Reading a designed binder against an esterase

Target, an esterase from Weeksellaceae (possibly one domain of it): MNTNNRQIVYIHGLNSSANSTKFKTILKKYPSAICIEWKTEENIATILFEAYEHLKGLVNDLTIIGSSTGGNFGWQLQQKLKENGKSSELILLNPLVDVSMKVENNFPENLSQYLVDMNRFENTTVFLSVHDEVLDFEKLKTFFEIQQNIFPQQIEIIEIDDNHRIRNFESLLTLI
Starting binder, a 64-residue minibinder: MPSEVWAEAVALLERLRAELGPPDSVVRSFRRALVQIGPGNDPETLAKVERAIRRAREEYRRQR

Co-folded model of the target and the binder:
């Protein structure tokens, strides 16, 4: 019912696209959801700026869902919107929180130039998979616990019994 | 197969989120409780969901 006033924006992770299982699941519940598609060879700063330009004027309640690398870009998008007076909810799924975190041996060299160190959080819920096989769960947990101690009313940390891709995402989405 | 009490909890969460906004502590606390409990039909799970609903409604009343 009230989900009709909510604009969902999904940002996928490395080696993913708008055809991702997560985004298809989101579309079933939120038919107006959009996906910010990016490729490692593209100018991701331009992609994020164009997304910001589209979203800054919307009257809808805005929820940004970022997965893995897309979490880093989602945080950047939220920061830019905030700087221009547009509030948003940020949902992070096993996010890449700084440039130094390894994702894989063949991490695309140009991608690092578009990543930032996330360090201030607002209106953020983070889901961390205990069995994450790609990003170190304990490092992410420690990072967000430190941030939550600094911003206790801005961050909710939820540990889930899942892997990096979150196999039980459809059930989780009923609560997002 | 989610229970009727679980469906009630999800509906309440959606209404509270729409009314109070995503940063509200009642919304965040209720969501966290429901993720931790999960949908289930065993009596213990149903009781946990009912307690979470009551707590969310009580917290909402206190903030008005």
């Amino acid at each position: 019912m009230n989900t009709n006033n909510r604009q969902i924006v999904y940002i996928h992770g490395l080696n993913s696209s708008a055809n991702s299982t997560k985004f298809k699941t989101i579309l079933k519940k939120y038919p107006s959801a959009i996906c910010i598609e990016w490729k490692t060879e593209e100018n991701i700063a331009t992609i994020l700026f164009e997304a910001y330009e589209h979203l800054k004027g919307l009257v809808n309640d805005l929820t940004i869902i970022g997965s893995s690398t897309g979490g880093n870009f989602g945080w950047q998008l939220q920061q830019k919107l905030k700087e221009n007076g547009k509030s948003s909810e940020l949902i992070l799924l096993n996010p890449l929180v700084d440039v130094s975190m390894k994702v894989e041996n063949n991490f695309p060299e140009n991608l690092s130039q578009y990543l930032v160190d996330m360090n201030r959080f607002e209106n953020t819920t983070v889901f961390l998979s205990v069995h994450d096989e790609v990003l170190d769960f304990e490092k992410l947990k420690t990072f967000f616990e430190i941030q939550q101690n600094i911003f206790p009313q801005q961050i909710e940390i939820i540990e889930i019994d899942d892997n990096h891709r979150i196999r039980n995402f459809e059930s989780l989405l009923t609560l997002i | 197969m989610p229970s009727e009490v679980w469906a009630e909890a999800v509906a309440l969460l959606e209404r509270l989120r729409a009314e109070l906004g995503p940063p509200d502590s009642v919304v965040r606390s209720f969501r966290r409780a429901l993720v931790q409990i999960g949908p289930g039909n065993d009596p213990e799970t149903l009781a946990k969901v009912e307690r979470a609903i009551r707590r969310a409604r009580e917290e909402y009343r206190r903030q008005r």

The binder meets the target mainly through two helices and the loop that joins them. On the target, the site combines a greasy patch, including F127, I158, L172 and L175, with charged residues: R6, D61, E89 and E156. Binder W6, L13, L34 and V35 lie against the greasy part, while binder R17, R31 and R32 pair with target acids. P22 and P23, in the binder's loop, rest on target E89 and N123.

No laboratory test stands behind any of this: the structures are computed, and so is every effect on binding. Each variant is compared with the template, the best design so far. A mutation joins the template only if the variant is predicted to bind better; otherwise the template stays as it was. Every mutation is in the binder.

Gain, loss or no change from V35M? Prediction: loss. V35 sits on the second helix and packs on target I158, L172 and L175. M35 keeps all three contacts and adds target F127. More contact does not mean better predicted binding here; perhaps the longer side chain fits this patch less well.

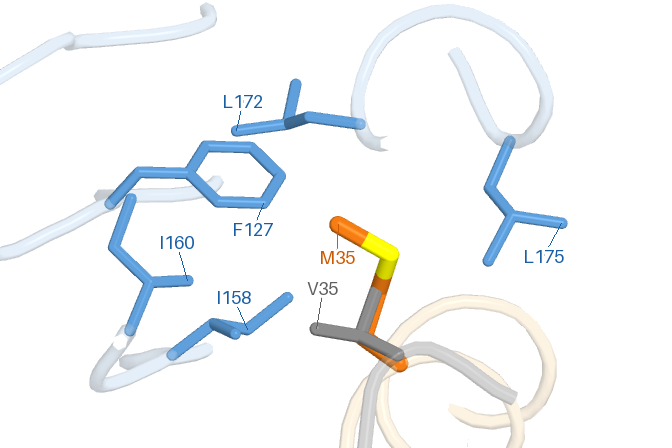
Close-up of V35M, with the old side chain gray, the new one orange, and target residues F127, I158, I160, L172 and L175 blue. The close-ups each come from a single predicted structure, whose polar contacts are dashed; the description keeps to bonds found in a majority of the models.

Is this binder a worse binder after R32M than the template is? Prediction: yes, it binds worse. On the second helix, R32 forms a salt bridge with target E156. Methionine has no charge to offer, and M32 only grazes target I157. Binder Q36 gains a hydrogen bond to the backbone of target E159, but the lost charge pairing probably matters more.

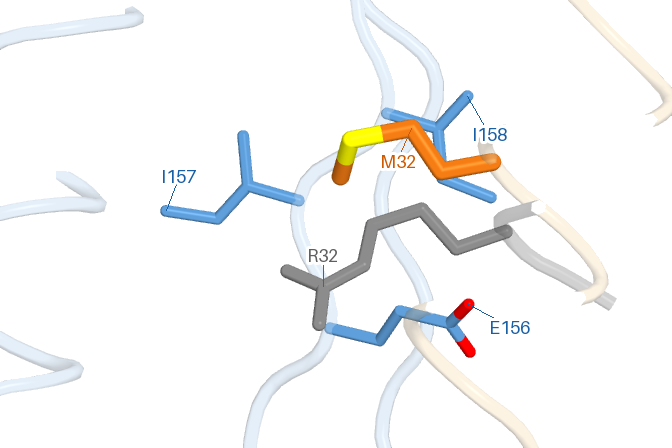
Close-up of R32M, with target residues E156, I157 and I158.

Is the P39Y variant a stronger binder than the template? Prediction: no, it is far weaker. P39, in a loop, has only a slight contact with target S171, so losing that contact can hardly account for so large a drop. The model finds no binding pose it can trust for Y39, which leaves its new contacts unknown. Tyrosine's much greater bulk may be the difficulty.

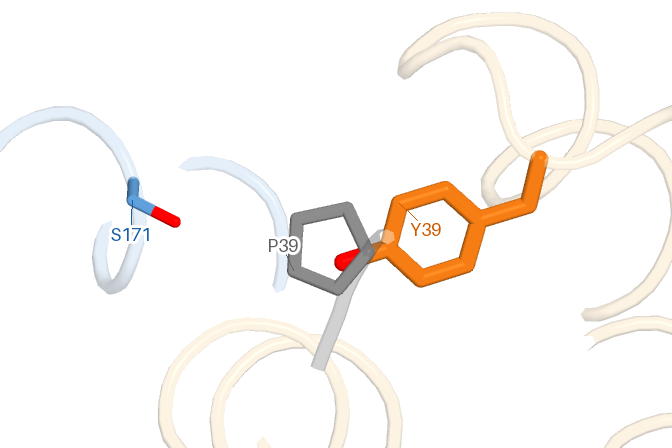
Close-up of P39Y, laid onto the earlier design's pose, with target residue S171.

Does R64Q favour or disfavour binding to the target? Prediction: it favours binding. This is the last residue of the binder, and neither R64 nor Q64 holds a steady contact with the target. The mutation removes a positive charge, but the contacts do not explain the gain. Q64 joins the template.

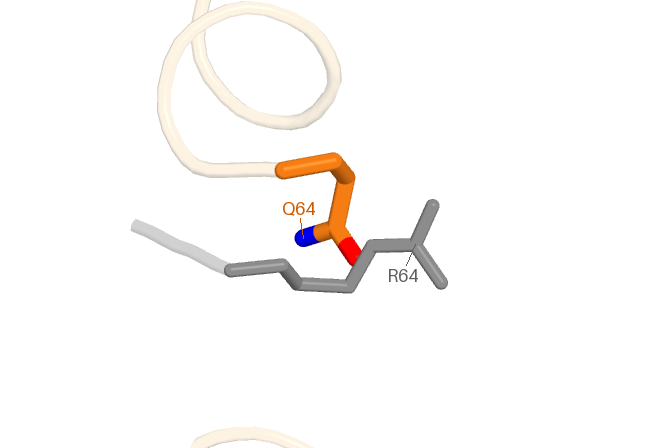
Close-up of R64Q, where no target residue is close enough to be drawn.

Would P23H disrupt binding to the target? Prediction: yes, binding is weakened. P23 lies in the loop between the helices and packs on target N123. H23 keeps that contact and adds target T124. Elsewhere, binder R17 loses its hydrogen bond to target T63, and R28 loses one to the backbone of target Q153. Whether those losses cause the drop is unclear from the contacts alone.

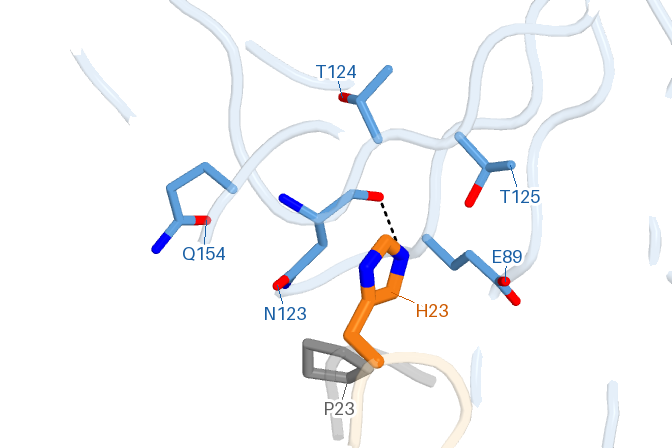
Close-up of P23H, with target residues E89, N123, T124, T125 and Q154.

Imagine a version of this binder that differs from the template only by L13V and R31I. How would its affinity for the target compare? Prediction: far lower. L13, on the first helix, packs on target L175. R31, on the second, pairs with target E89, hydrogen-bonds to target T125 and the backbone of L175, and packs on target I158. Isoleucine cannot supply the charge, which may contribute, but the two mutations are not separated here. The model settles on no dependable pose, so the new contacts cannot be read.

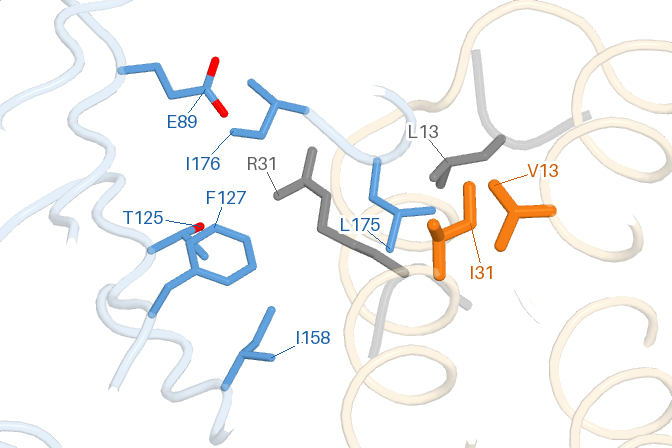
Close-up of R31I and L13V, with target residues E89, T125, F127, I158, L175 and I176.

Gain, loss or no change from R31Y? Prediction: a large loss. Here position 31 changes alone. The arginine's salt bridge with target E89 sits alongside its hydrogen bonds to target T125 and the backbone of L175, and its packing on target I158. Tyrosine can be polar and greasy at once, but it carries no positive charge for E89, a likely part of the problem. Again no reliable pose emerges.

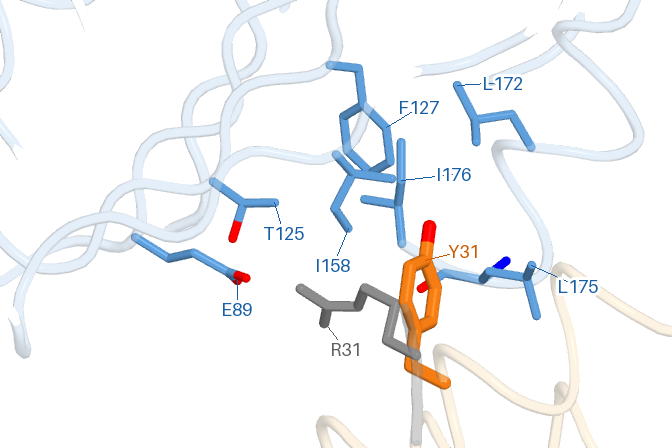
Close-up of R31Y, laid onto the earlier design's pose, with target residues E89, T125, F127, I158, L172, L175 and I176.

Is this binder a worse binder after P23V than the template is? Prediction: no, it binds about the same. In the connecting loop, P23 packs on target N123, and V23 does the same. One modest nonpolar side chain replaces another, which probably explains why so little changes. P23 stays in the template.

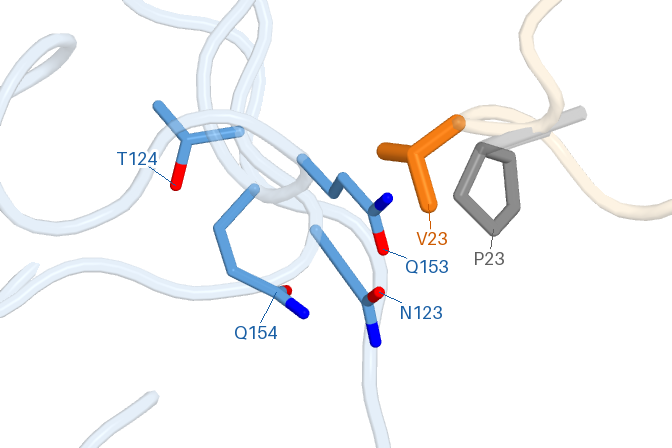
Close-up of P23V, with target residues N123, T124, Q153 and Q154.

Is the R32L variant a stronger binder than the template? Prediction: no, it is far weaker. R32 holds target E156 through a salt bridge and hydrogen-bonds to the backbone of target I157. L32 packs on target I158 instead. Binder R31 also loses its packing on I158 and its hydrogen bond to the backbone of L175. As with methionine, the likely reason is an acid left without its positive partner.

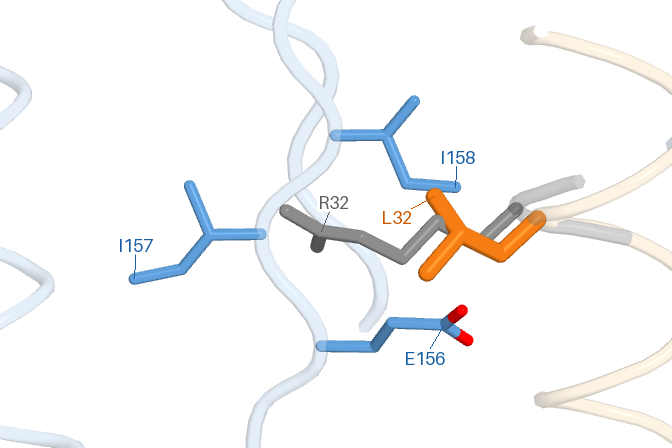
Close-up of R32L, with target residues E156, I157 and I158.

Do W6Y and R28E together favour or disfavour binding to the target? Prediction: they strongly disfavour it. W6, on the first helix, packs on target L175. R28, on the second, packs on target E156 and hydrogen-bonds to the backbone of Q153 and Q154. Glutamate would bring a negative charge towards the negative E156, a plausible source of repulsion. Still, the tryptophan changes too, so neither mutation can be blamed alone, and no trustworthy pose shows what replaces the old contacts.

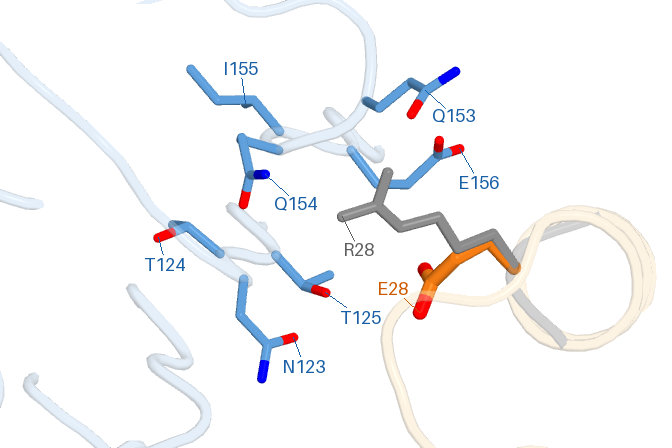
Close-up of R28E, laid onto the earlier design's pose, with target residues N123, T124, T125, Q153, Q154, I155 and E156.

Would W6F and P22V together disrupt binding to the target? Prediction: yes, severely. W6 packs on target L175, and P22, at the start of the loop, packs on target E89. Phenylalanine is aromatic but smaller than tryptophan, so it may cover less of the greasy surface. The proline changes at the same time, so the loss cannot be assigned to either, and the model offers no pose worth reading.

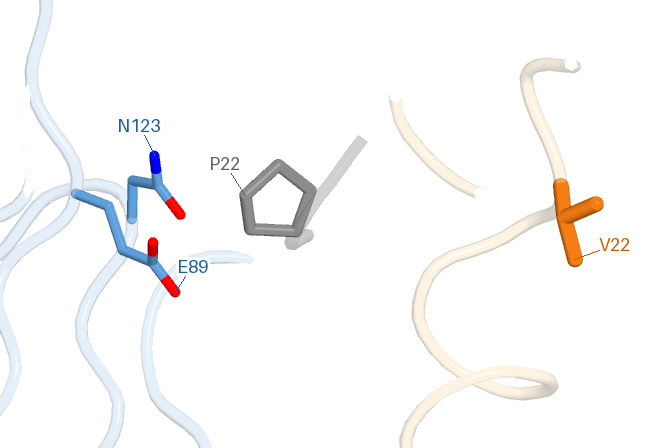
Close-up of P22V, laid onto the earlier design's pose, with target residues E89 and N123.

Imagine a version of this binder that differs from the template only by P23L and R32K. How would its affinity for the target compare? Prediction: comparable, roughly unchanged. L23 still packs on target N123 and adds Q154. K32 keeps the salt bridge with target E156 but not the hydrogen bond to the backbone of I157. Binder R17 and R28 lose their hydrogen bonds to target T63 and the backbone of Q153, the same two lost with P23H, yet here the prediction holds steady. Keeping a positive charge at 32 may help. Neither mutation is carried forward.

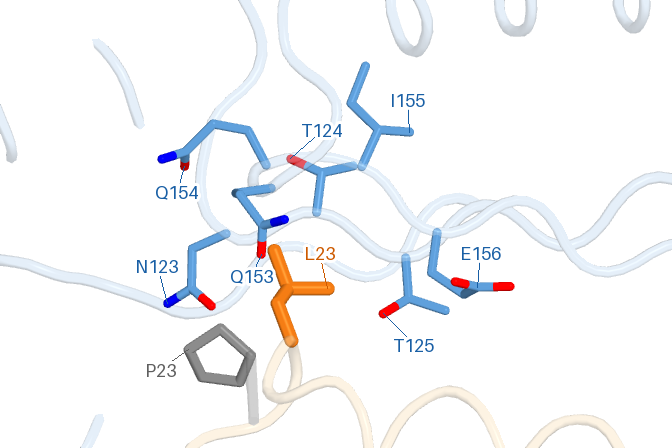
Close-up of P23L, with target residues N123, T124, T125, Q153, Q154, I155 and E156.

Gain, loss or no change from Q36L? Prediction: loss. Q36, on the second helix, has only light contact with target I158 and E159, and so does L36. Nearby, binder R32 gains packing on target E156 and I158, while R31 loses its packing on I158. This reshuffling gives no clear reason for the loss.

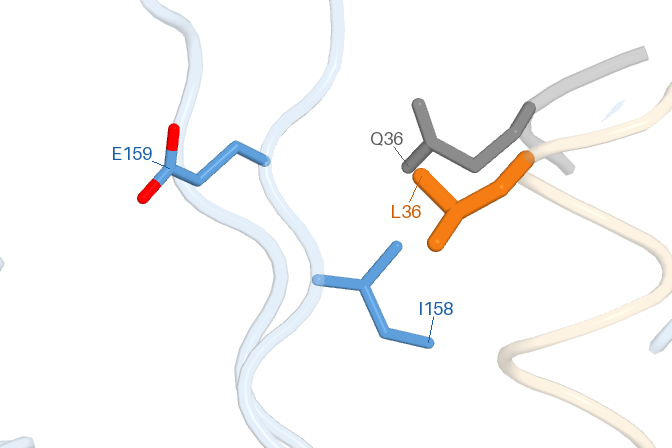
Close-up of Q36L, with target residues I158 and E159.

Is this binder a worse binder after L13Q than the template is? Prediction: yes, far worse. L13 faces the target from the first helix and packs on L175. Q13 keeps no steady contact with the target. A polar side chain is probably a poor match for a greasy leucine, and here the mutation stands alone.

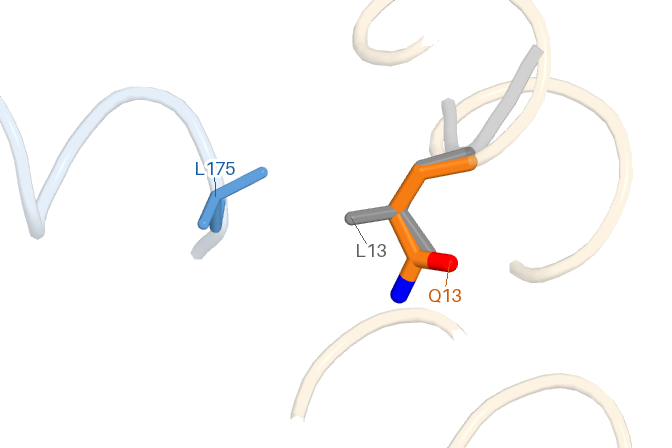
Close-up of L13Q, with target residue L175.

Is the variant with V10I and L34Q a stronger binder than the template? Prediction: no, it is far weaker. V10, on the first helix, lightly touches target T174 and L175; L34, on the second, packs on L175. Swapping L34 for polar glutamine may well cost greasy contact, but V10I could also contribute. No dependable pose is available to separate them.

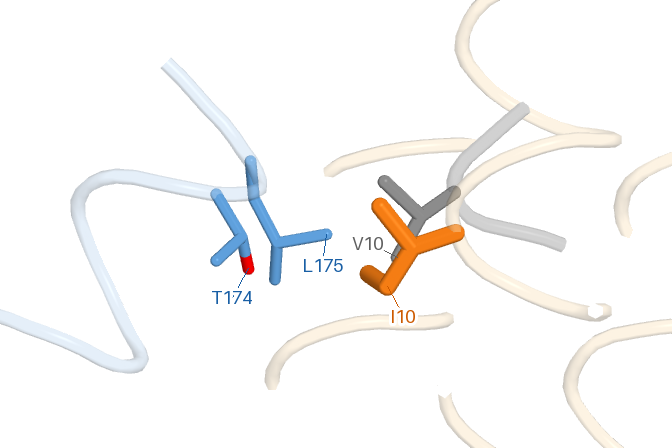
Close-up of V10I, laid onto the earlier design's pose, with target residues T174 and L175.

Does P23A favour or disfavour binding to the target? Prediction: it favours binding. A23 makes less contact than P23: the packing on target N123 fades to a light touch on N123 and Q153. Meanwhile binder R17 gains a salt bridge with target D61, which may account for the improvement. A23 joins Q64 in the template.

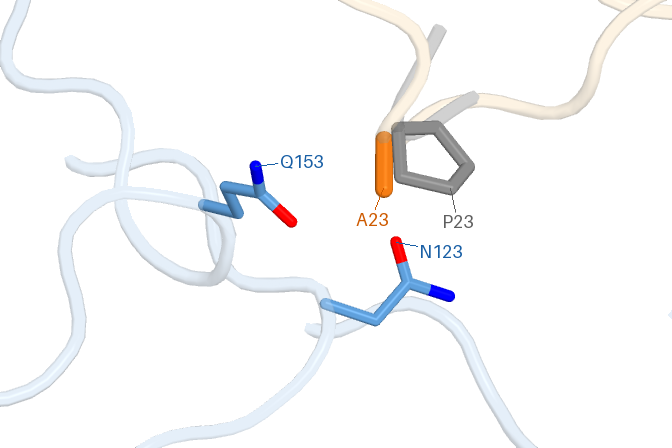
Close-up of P23A, with target residues N123 and Q153.

Would V35I disrupt binding to the target? Prediction: yes, binding is weakened. I35 retains V35's packing on target I158, L172 and L175 and adds F127, just as M35 does. Elsewhere, R28 loses a hydrogen bond to the backbone of target I155, and R31 loses both its hydrogen bond to T125 and its packing on I158. The extra bulk at 35 may disturb these neighbours.

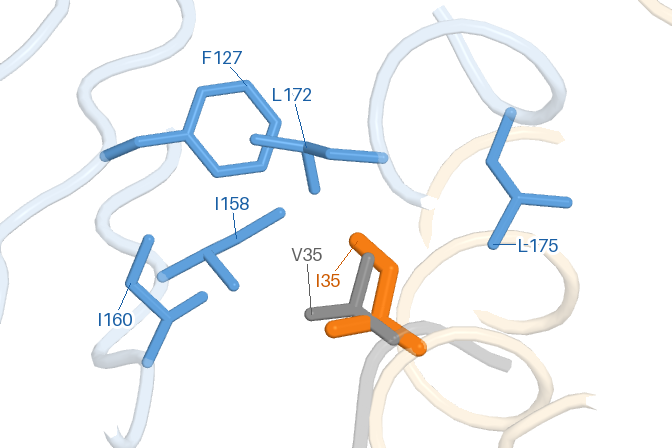
Close-up of V35I, with target residues F127, I158, I160, L172 and L175.

Imagine a version of this binder that differs from the template only by R17H. How would its affinity for the target compare? Prediction: far lower. On the first helix, R17 forms salt bridges with target D61 and E89 and a hydrogen bond to T63, although it also lies against the like-charged R6. H17 hydrogen-bonds to target R6 and E89 and still packs on R6, but the links to D61 and T63 are gone. Histidine is shorter and usually less charged than arginine, so it probably answers the two acids less well.

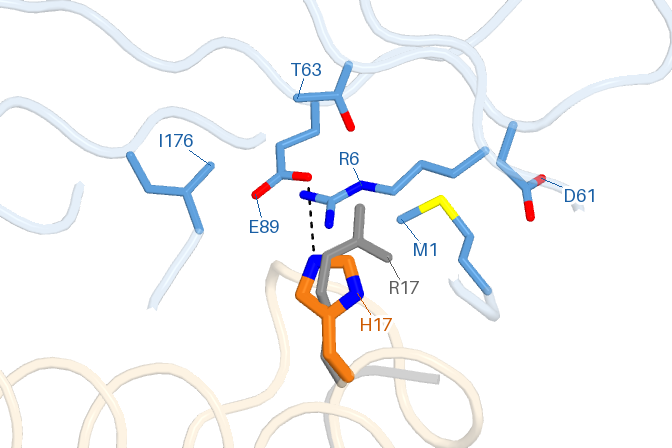
Close-up of R17H, with target residues M1, R6, D61, T63, E89 and I176.

Gain, loss or no change from R28F and R32K together? Prediction: gain. R28 gives up its hydrogen bonds to the backbone of target Q153 and I155, and F28 packs on target T124, Q154, I155 and E156. K32 keeps the salt bridge with E156, the packing on E156 and I158, and the hydrogen bond to the backbone of I157. Binder A23 now packs on target N123 and Q154. The broader aromatic packing may help, but the pair is tested only together. Both mutations join the template.

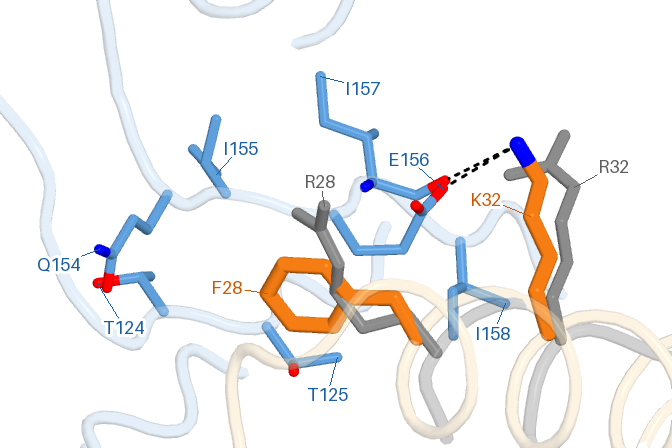
Close-up of R28F and R32K, with target residues T124, T125, Q154, I155, E156, I157 and I158.

That variant is the overall best. It carries P23A, R28F, R32K and R64Q, and is predicted to bind far better than the starting binder.

Final binder: MPSEVWAEAVALLERLRAELGPADSVVFSFRKALVQIGPGNDPETLAKVERAIRRAREEYRRQQ

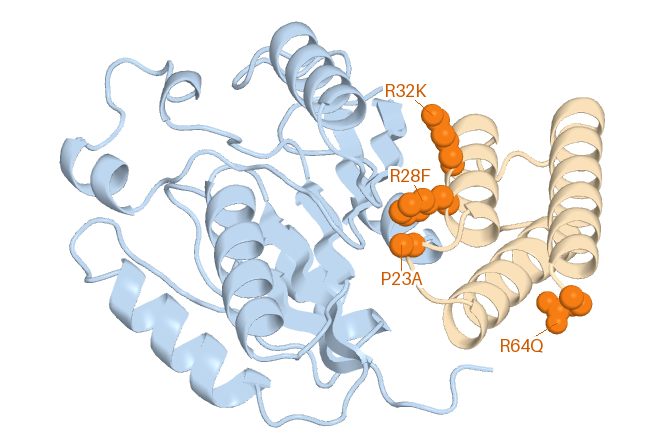
The whole final complex, with the target pale blue, the binder pale orange, and side chains that differ from the start shown as orange spheres.

What does this target want from a binder? The predictions favor positive charge opposite its acids. Arginine at 17 faces D61 and E89, and arginine at 31 faces E89; histidine at 17 and tyrosine at 31 are each predicted to be very costly. At 32, facing E156, uncharged methionine and leucine lose, while lysine appears only in variants that hold or gain, though always beside another mutation.

Around L175, the predictions favor greasy side chains of the right size. Leucine at 13 is strongly preferred to glutamine. Valine at 35 is preferred to isoleucine and methionine, even though both touch more of the target. Tryptophan at 6 and leucine at 34 are best kept, with less certainty, since their replacements were tried only in pairs.

In the loop, position 23 accepts small or greasy residues, with alanine favored and histidine disfavored. At 28, phenylalanine looks promising and glutamate risky, but neither was tested alone. Proline at 39 is best left in place, as is glutamine at 36. The gain from glutamine at 64 comes without a contact to explain it, so it is a weak basis for a general rule.